# Side-chain changes in a minibinder designed against bacterial thymidylate kinase

Target, bacterial thymidylate kinase: MKKPYVISFSGIDGSGKTTQMNNLYEYLSNKGFKVKTTKVQFSALEVIYEYCDRYFGDPCAYHELPPFIVRIGLAYDVTHHYLKIMKEVSEYDFLLCDRHKIDFIAYGMGYGCTKEEMEWVEKILSLVEEPNLIFYFDTELSLSQERILTRKEKEHRIDENIDILTKVRNMFEKIITNKENIQRINANNSKNEVFNEIKERFNSLFTIANNVDKIHFKEY

Starting binder, 67 residues: MDEERRIEILHEIWFYIAGIFKDAPDKEEFKTKIRKYLEEFKENNPDLSKEDIEEAEEFVELFLKSI

The predicted pose of the binder on its target:
């Protein structure tokens, strides 16, 4: 049975990854590939938002909670989501993921989960197969913060301040140091320049033949 | 028990714990309610293995330590 080639778009909030994921979706679809995008829906956050609204007057104030309560609930949501969707995407050539395992590991560590707590988070996430390719969005913290503050759509996440963004980015850098399936993207450039880099990296990694079973993933 | 079912069970436990956390006014009330839930969970799931029960206990204990 055919399995899609799985590509994740990972990085700190405000890095522009969703825009670029949608650009690659259009690019691959226009080339005739069957492409699906996915993003985890978090049932855990609904409970947390309700608590935070009741006790802090702000549904997005979950940074006031012990981080393990938040992060382990998200890890279960992520794992459940990916175990389910991988059964449903056999007809697709590509699955494009708005975040994947490494995002939830990096955010768990960055929000201050202990080593013991992260062992549980990683244990649960270990049930999810690694993506074939990770585009990691390397973004200056000030630019990420600016993008977050100028968004029209207010996500019900807590506004990530520079200290949290710094911690999460440092954890991403630690995680990716020895990973072979990472393509680091300079996300500080214009949207068009960033997408051109993504296309170049994608095309250099793929030998696109008449048969997607000949997709070659090679690090240079 | 397959891994997907195990994840669903642990997810349900988390969801219930978060609901108790939402309703408890302080740490001691939260701890009391969590311990009561854990005993009810064990009583309501007699078919779970000793290892699965111990996993649930470790999970709950980690929450208690985090607060």
């Amino acid at each position: 049975m055919k399995k899609p080639y799985v590509i994740s778009f990972s990085g700190i909030d405000g890095s522009g990854k969703t825009t670029q994921m949608n650009n690659l979706y259009e690019y691959l679809s226009n080339k005739g590939f069957k492409v699906k995008t996915t993003k985890v829906q978090f049932s855990a956050l609904e409970v947390i938002y309700e608590y935070c609204d009741r006790y802090f007057g702000d549904p997005c104030a979950y940074h006031e909670l012990p981080p393990f309560i938040v992060r382990i609930g998200l890890a279960y949501d992520v794992t459940h989501h990916y175990l389910k969707i991988m059964k449903e995407v056999s007809e697709y050539d590509f699955l494009l993921c708005d975040r994947h395992k490494i995002d939830f590991i990096a955010y768990g560590m960055g929000y201050g989960c202990t080593k013991e707590e992260m062992e549980w988070v990683e244990k649960i996430l270990s049930l999810v197969e690694e993506p074939n390719l990770i585009f990691y969005f390397d973004t200056e913290l000030s630019l990420s913060q600016e993008r977050i503050l100028t968004r029209k759509e207010k996500e019900h996440r807590i506004d990530e301040n520079i200290d949290i963004l710094t911690k999460v980015r440092n954890m991403f850098e630690k995680i990716i140091t020895n990973k072979e399936n990472i393509q680091r993207i300079n996300a500080n450039n214009s949207k068009n320049e960033v997408f051109n880099e993504i296309k170049e990296r994608f095309n250099s990694l793929f030998t696109i033949a008449n048969n997607v079973d000949k997709i070659h993933f090679k690090e240079y | 028990m397959d891994e997907e079912r195990r994840i669903e069970i642990l997810h349900e436990i988390w969801f219930y714990i978060a609901g108790i956390f939402k309703d408890a006014p302080d740490k001691e009330e939260f701890k009391t309610k969590i311990r009561k839930y854990l005993e009810e969970f064990k009583e309501n799931n007699p078919d779970l293995s000793k290892e699965d029960i111990e996993e649930a206990e470790e999970f709950v204990e980690l929450f208690l330590k985090s607060i």

The site was a largely helical surface of the target, including the nonpolar or aromatic residues A44, V47, Y51, F68, I69, I72, Y76, W120, I124 and L127 and the charged residues R54, E116, E117 and K123. The binder faced it with helices 1 and 3. All structures and outcomes described here were computed, and none was measured. Each candidate was built from and compared with the baseline, the best design up to that point.

## 1. K22D and F59L

In simulations of the complex, the K22D/F59L candidate bound about as favorably as the baseline. On helix 1, binder K22 had formed a salt bridge with target E50 and a backbone hydrogen bond to Y55. D22 paired with target R54 instead, suggesting that this mixed-charge patch could accept either charge. On helix 3, L59 kept the phenylalanine's contacts with target F68 and W120 but no longer reached I72 or Y76. Neither change was kept.

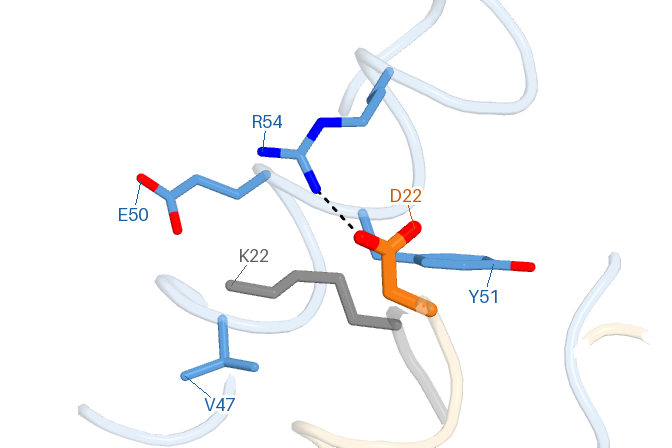
K22D beside target V47, E50, Y51 and R54, with the old side chain in gray, the new one in orange and target residues in blue. The close-ups each come from a single predicted structure, whose polar contacts are dashed; the description keeps to bonds found in a majority of the models.

## 2. E8D and K22M

The predicted affinity of the E8D/K22M candidate was about the same as the baseline's. Binder position 8 only grazed target H80 with either acid. M22 gave up the salt bridge to target E50, but lay against V47 and Y51 and kept the backbone hydrogen bond to Y55. That salt bridge therefore appeared dispensable, and the baseline stood.

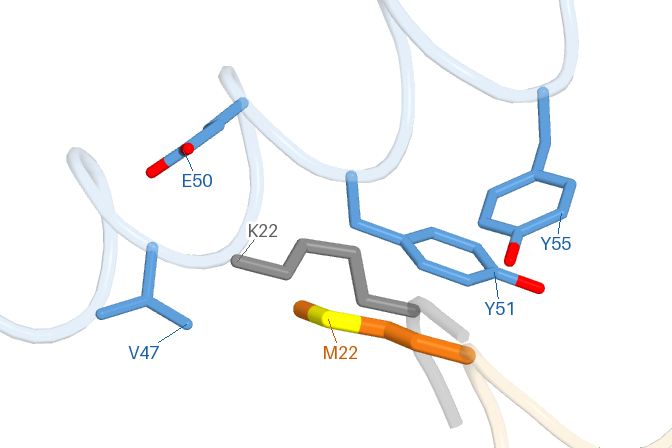
K22M with target V47, E50, Y51 and Y55.

## 3. R6H and D23N

Under R6H and D23N, predicted affinity held roughly steady. Binder R6 had only brushed target K123 and L127, and H6 made no lasting contact. At binder position 23, a salt bridge with target R54 became a hydrogen bond from the neutral amide, which may have been an adequate substitute. The changes were not adopted.

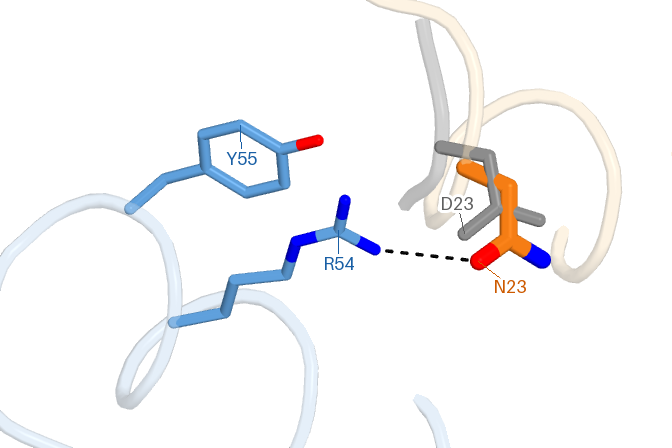
D23N with target R54 and Y55.

## 4. W14N

Introducing W14N produced a decline in predicted binding. Binder W14, on helix 1, had rested against target A44, I48 and G73 and donated a hydrogen bond to the backbone of I69. The candidate could not be placed reliably on the target, so its contacts were unknown. A small polar side chain probably could not fill the nonpolar space occupied by the indole, and the change was rejected.

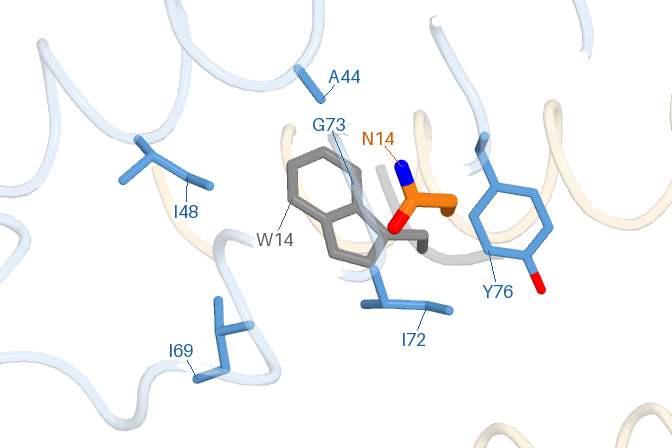
W14N with target A44, I48, I69, I72, G73 and Y76.

## 5. W14Y

Set against the baseline, the W14Y candidate was predicted to be the superior binder. Y14 preserved the hydrogen bond to the target I69 backbone and the contacts with A44 and G73, while exchanging I48 for I72 and Y76. Binder F15, S66 and I67 also gained contacts with target A44, F68 and I69, respectively. Unlike asparagine, tyrosine retained an aromatic ring along with a hydrogen-bond donor, and its narrower shape may have let the helices settle better. This candidate became the baseline.

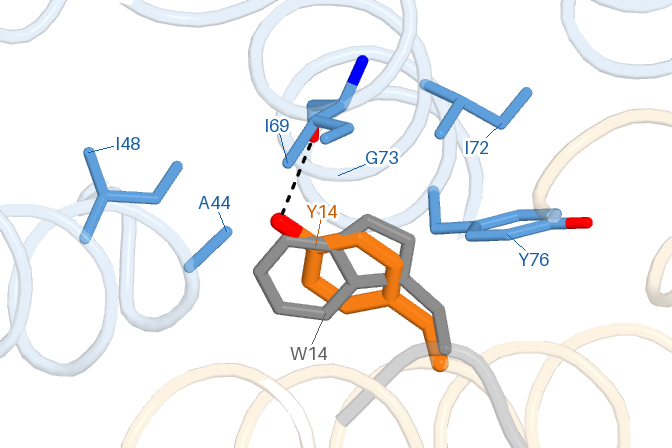
W14Y with target A44, I48, I69, I72, G73 and Y76.

## 6. I7T and H11L

In simulations, the I7T/H11L candidate bound far less favorably than the baseline. On helix 1, binder I7 had contacted target T79, H80, I124 and L127, while H11 had lain against Y76 and hydrogen-bonded to D77. The changes reduced nonpolar bulk at the first position and removed a polar group at the second. No dependable bound arrangement emerged, and the loss could not be assigned to either change alone. Both were discarded.

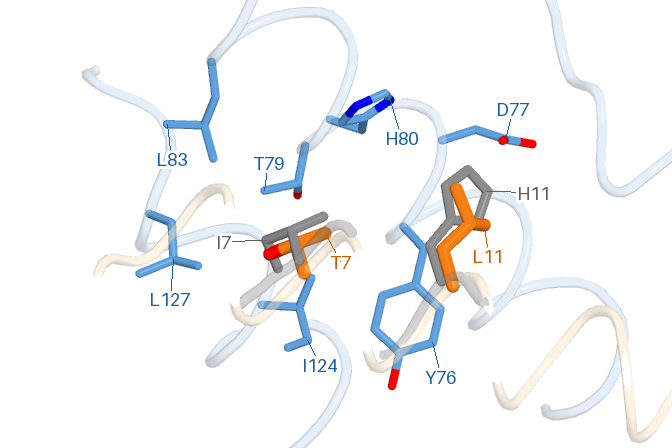
I7T and H11L, with the candidate laid onto the earlier design's pose, near target Y76, D77, T79, H80, I124 and L127.

## 7. H11L and E58S

The expected affinity of the H11L/E58S candidate was far lower than the baseline's. Binder L11 still met target Y76 but could not hydrogen-bond to D77. On helix 3, E58 had lain against target W120 and formed a salt bridge with K123, whereas the short S58 only skimmed W120. Either loss, or both, could have been responsible. The baseline was retained.

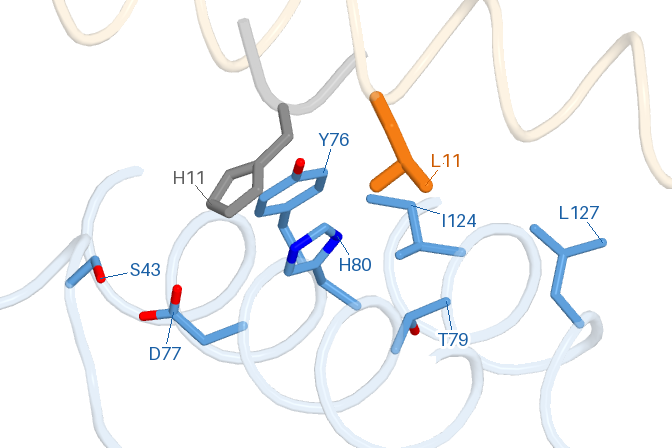
H11L with target residues including Y76, D77, H80 and I124.

## 8. I7T

Under I7T alone, predicted affinity went down. Binder T7 still reached target I124 and L127 and now touched Y76, but lost T79 and H80. A smaller side chain bearing a hydroxyl was probably a poorer match for this largely nonpolar patch, and a new contact between binder L10 and target W120 did not compensate. The decline was milder than in candidate 6, suggesting that H11L had added to the loss in that pairing. I7T was not kept.

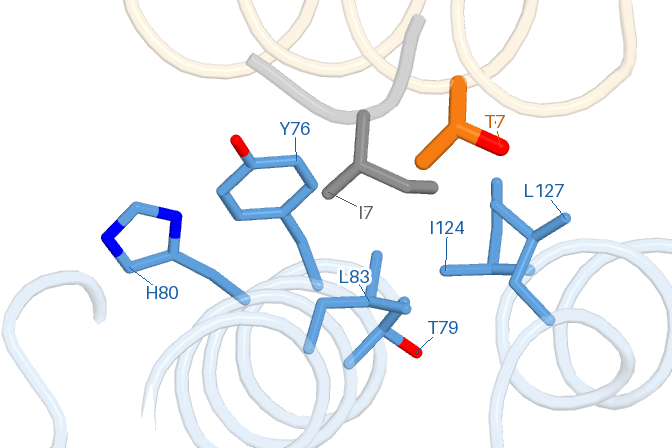
I7T with target Y76, T79, H80, L83, I124 and L127.

## 9. F30I

Introducing F30I led to a decline in modelled binding. Position 30, on binder helix 2, made no persistent target contact with either side chain. Nevertheless, binder F21, K22 and F59 lost contacts with target L65, Y51 and F68, respectively, while F63 gained one with I72. The effect was probably indirect, with the phenylalanine helping to hold the binding helices in place. F30 was retained.

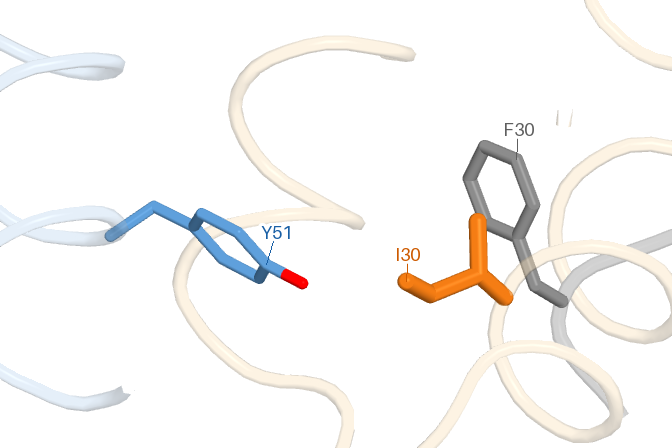
F30I with target Y51.

## 10. R6V and E55Q

Compared with the baseline, the R6V/E55Q candidate was predicted to bind more weakly. V6 removed a positive charge from the vicinity of target K123, which might have relieved repulsion, but made no stable contact itself. On helix 3, binder E55 had lain against target W120 and formed a salt bridge with K123, and Q55 only grazed both. The salt bridge between binder K65 and target E116 also disappeared. The lost charge pairs were a plausible cause, although neither change was isolated. Both were dropped.

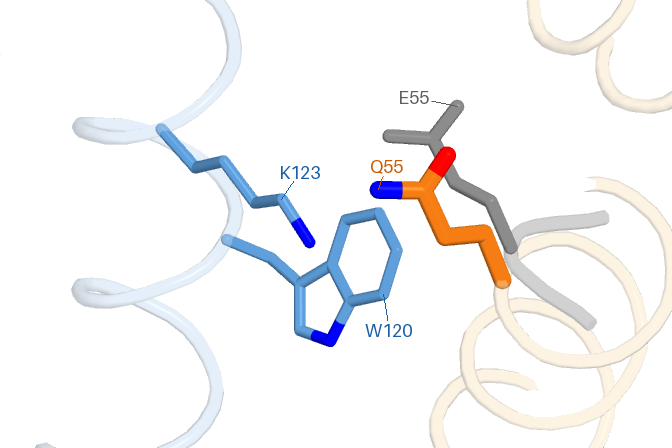
E55Q with target W120 and K123.

## 11. H11L and A18L

In simulations, the H11L/A18L candidate bound far more favorably than the baseline. Binder L11 gave up the hydrogen bond to target D77 and sat against Y76 and I124. Farther along helix 1, L18 made proper contact with target V47, which alanine had scarcely reached. The start of the helix also changed partners: binder E3 left target L127 for a salt bridge with K123, E4 left K87 for L127, and I7 gained K123. Binder Y14 lost target A44.

H11L had also appeared in two candidates with much weaker predicted binding, so its value seemed to depend on the accompanying change. The two leucines may together have seated the helix better on nonpolar surface, but neither could be credited alone. Both entered the baseline.

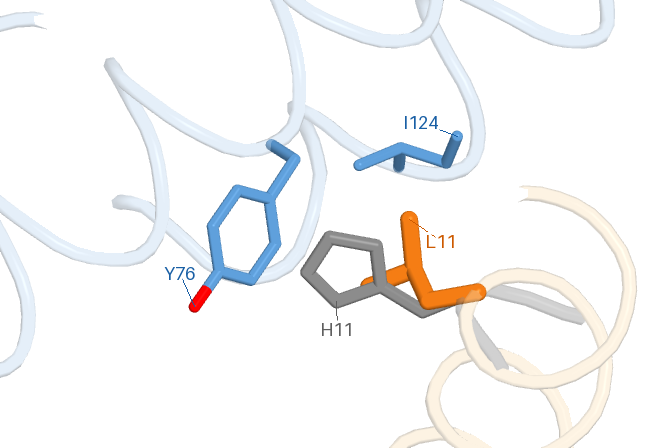
H11L, with the old binder laid onto the new pose, near target Y76 and I124.

## 12. I7T

With I7T in the new baseline, predicted affinity was far lower. Binder I7 had contacted target K123, I124 and L127; T7 kept only L127 of these and touched Y76. Binder L11 also lost target I124, and the salt bridge from binder E3 to target K123 broke. The penalty exceeded that in candidate 8, perhaps because I7 and L11 now supported each other around target I124. Isoleucine was kept.

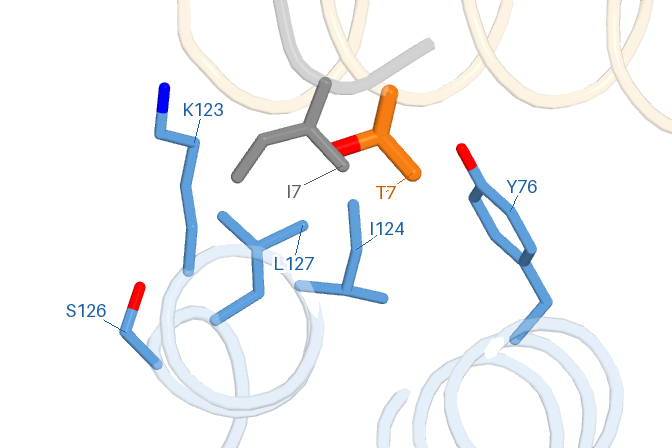
I7T with target Y76, K123, I124, S126 and L127.

## 13. F15G

Under F15G, predicted affinity fell. Binder F15, on helix 1, had covered target A44 and Y76, whereas glycine was left with a marginal contact to Y76. Binder L18 and Y14 took up contacts with these two residues, but Y14 lost its hydrogen bond to the target I69 backbone. Removing the ring probably left a gap that its neighbors filled imperfectly, and glycine also tends to destabilize helices. The change was rejected.

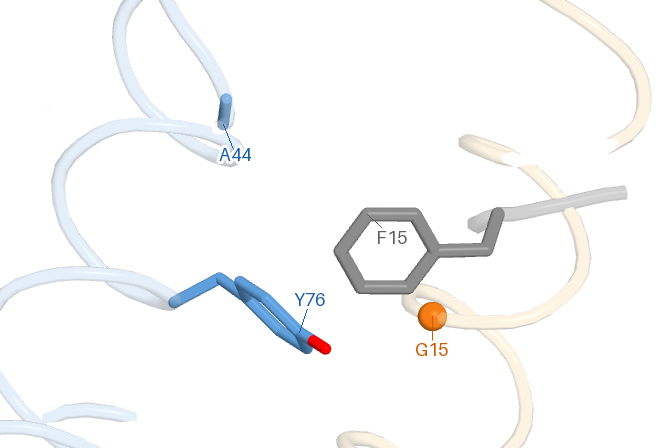
F15G with target A44 and Y76.

## 14. F21M and L62R

Introducing F21M and L62R gave an improvement in predicted binding. On helix 1, M21 contacted the same target residues as the phenylalanine: Y51, L65 and I69. On helix 3, R62 lost the leucine's contact with target W120, kept F68, and formed salt bridges with E116 and E117, acids that leucine had touched without offering a countercharge. Elsewhere, binder F30 reached target I69, and binder K22 traded its salt bridge with target E50 for a backbone hydrogen bond to Y55. Charge complementarity at position 62 was an attractive explanation, but the changes were not separated. Both were carried forward.

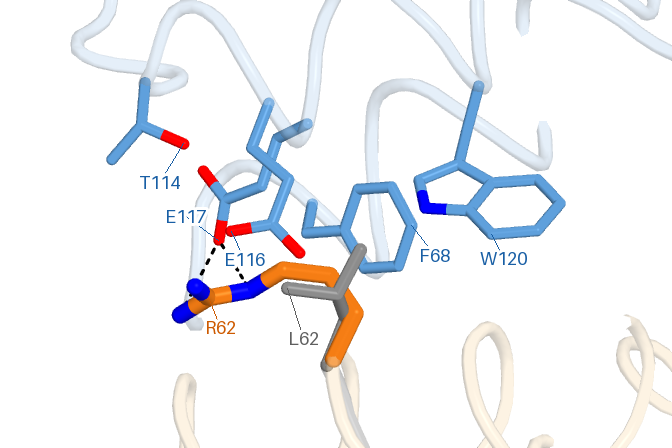
L62R with target F68, T114, E116, E117 and W120.

## 15. L10W

Set against the baseline, the L10W candidate was predicted to be inferior in binding. On helix 1, W10 contacted target W120 and K123, just as leucine had. However, binder I7 lost target K123, L11 lost I124, and K22 lost its backbone hydrogen bond to Y55. The bulky indole may have pushed the helix away from the surface. L10 was retained.

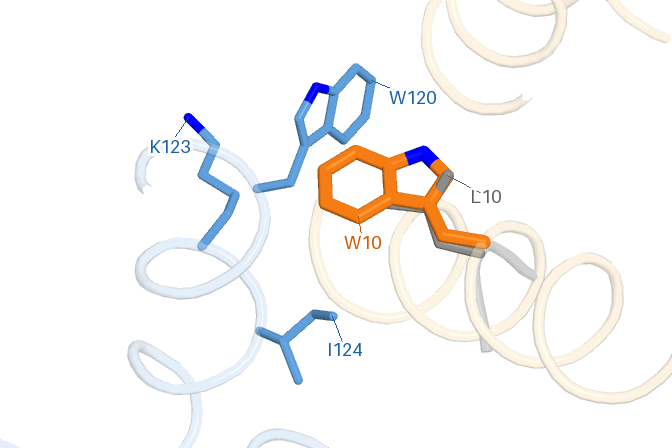
L10W with target W120, K123 and I124.

## 16. L10Q

In simulations, the L10Q candidate bound far less favorably than the baseline. Binder Q10 left target W120 and K123 to hydrogen-bond with Y76, and the binder shifted on the target. Binder D2 and E4 formed salt bridges with target K87, while E3 and I7 lost K123 and E4 lost L127. The new polar interactions apparently did not make up for the original packing. Together with L10W, this suggested that position 10 needed a nonpolar side chain of moderate size. The change was discarded.

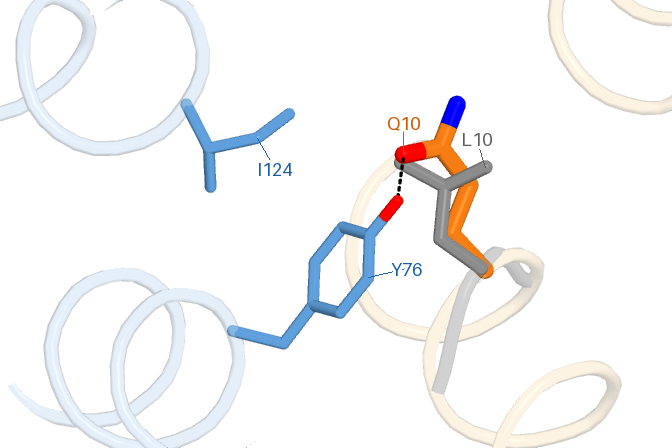
L10Q, with the old binder laid onto the new pose, near target Y76 and I124.

## Final design

Candidate 14, carrying H11L, W14Y, A18L, F21M and L62R, was the best design overall. Its interface was modelled with confidence, and it was predicted to bind far better than the starting binder.

Final sequence: MDEERRIEILLEIYFYILGIMKDAPDKEEFKTKIRKYLEEFKENNPDLSKEDIEEAEEFVERFLKSI

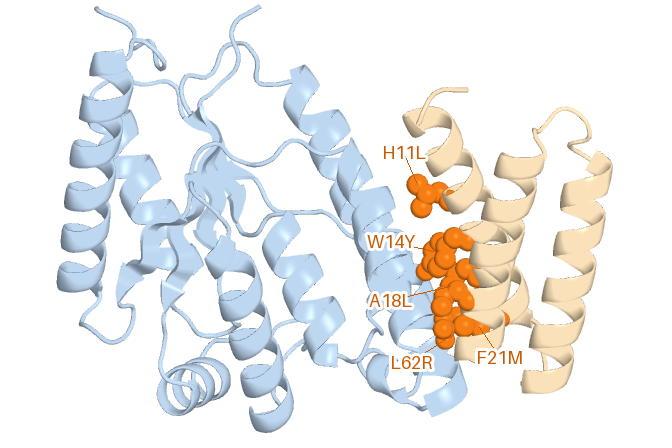
The whole final complex, with the target in pale blue, the binder in pale orange and side chains that differ from the start as orange spheres.

## What the predictions favored

On binder helix 1, the predictions favored a largely nonpolar face. Medium-sized aliphatic side chains suited positions 7 and 10, against target W120, K123, I124 and L127. Leucines at 11 and 18 were favored as a pair, meeting target Y76, I124 and V47. Position 14 preferred an aromatic hydrogen-bond donor, tyrosine over tryptophan, directed at the target backbone around I69 and G73. Binder F15 covered target A44 and Y76, and M21 lay against Y51, L65 and I69.

On helix 3, the favored design placed F59 and F63 against target F68 and I72, acids at 55 and 58 beside target W120 and K123, and arginine at 62 opposite target E116 and E117. Evidence for these charges came only from paired changes, as did the apparent tolerance at binder positions 6, 8, 22 and 23 and for leucine at 59.

The predictions disfavored polar replacements at binder positions 7, 10 and 14, tryptophan at 10 and glycine at 15. They also argued against replacing F30 with isoleucine, even where that position made no lasting contact with the target.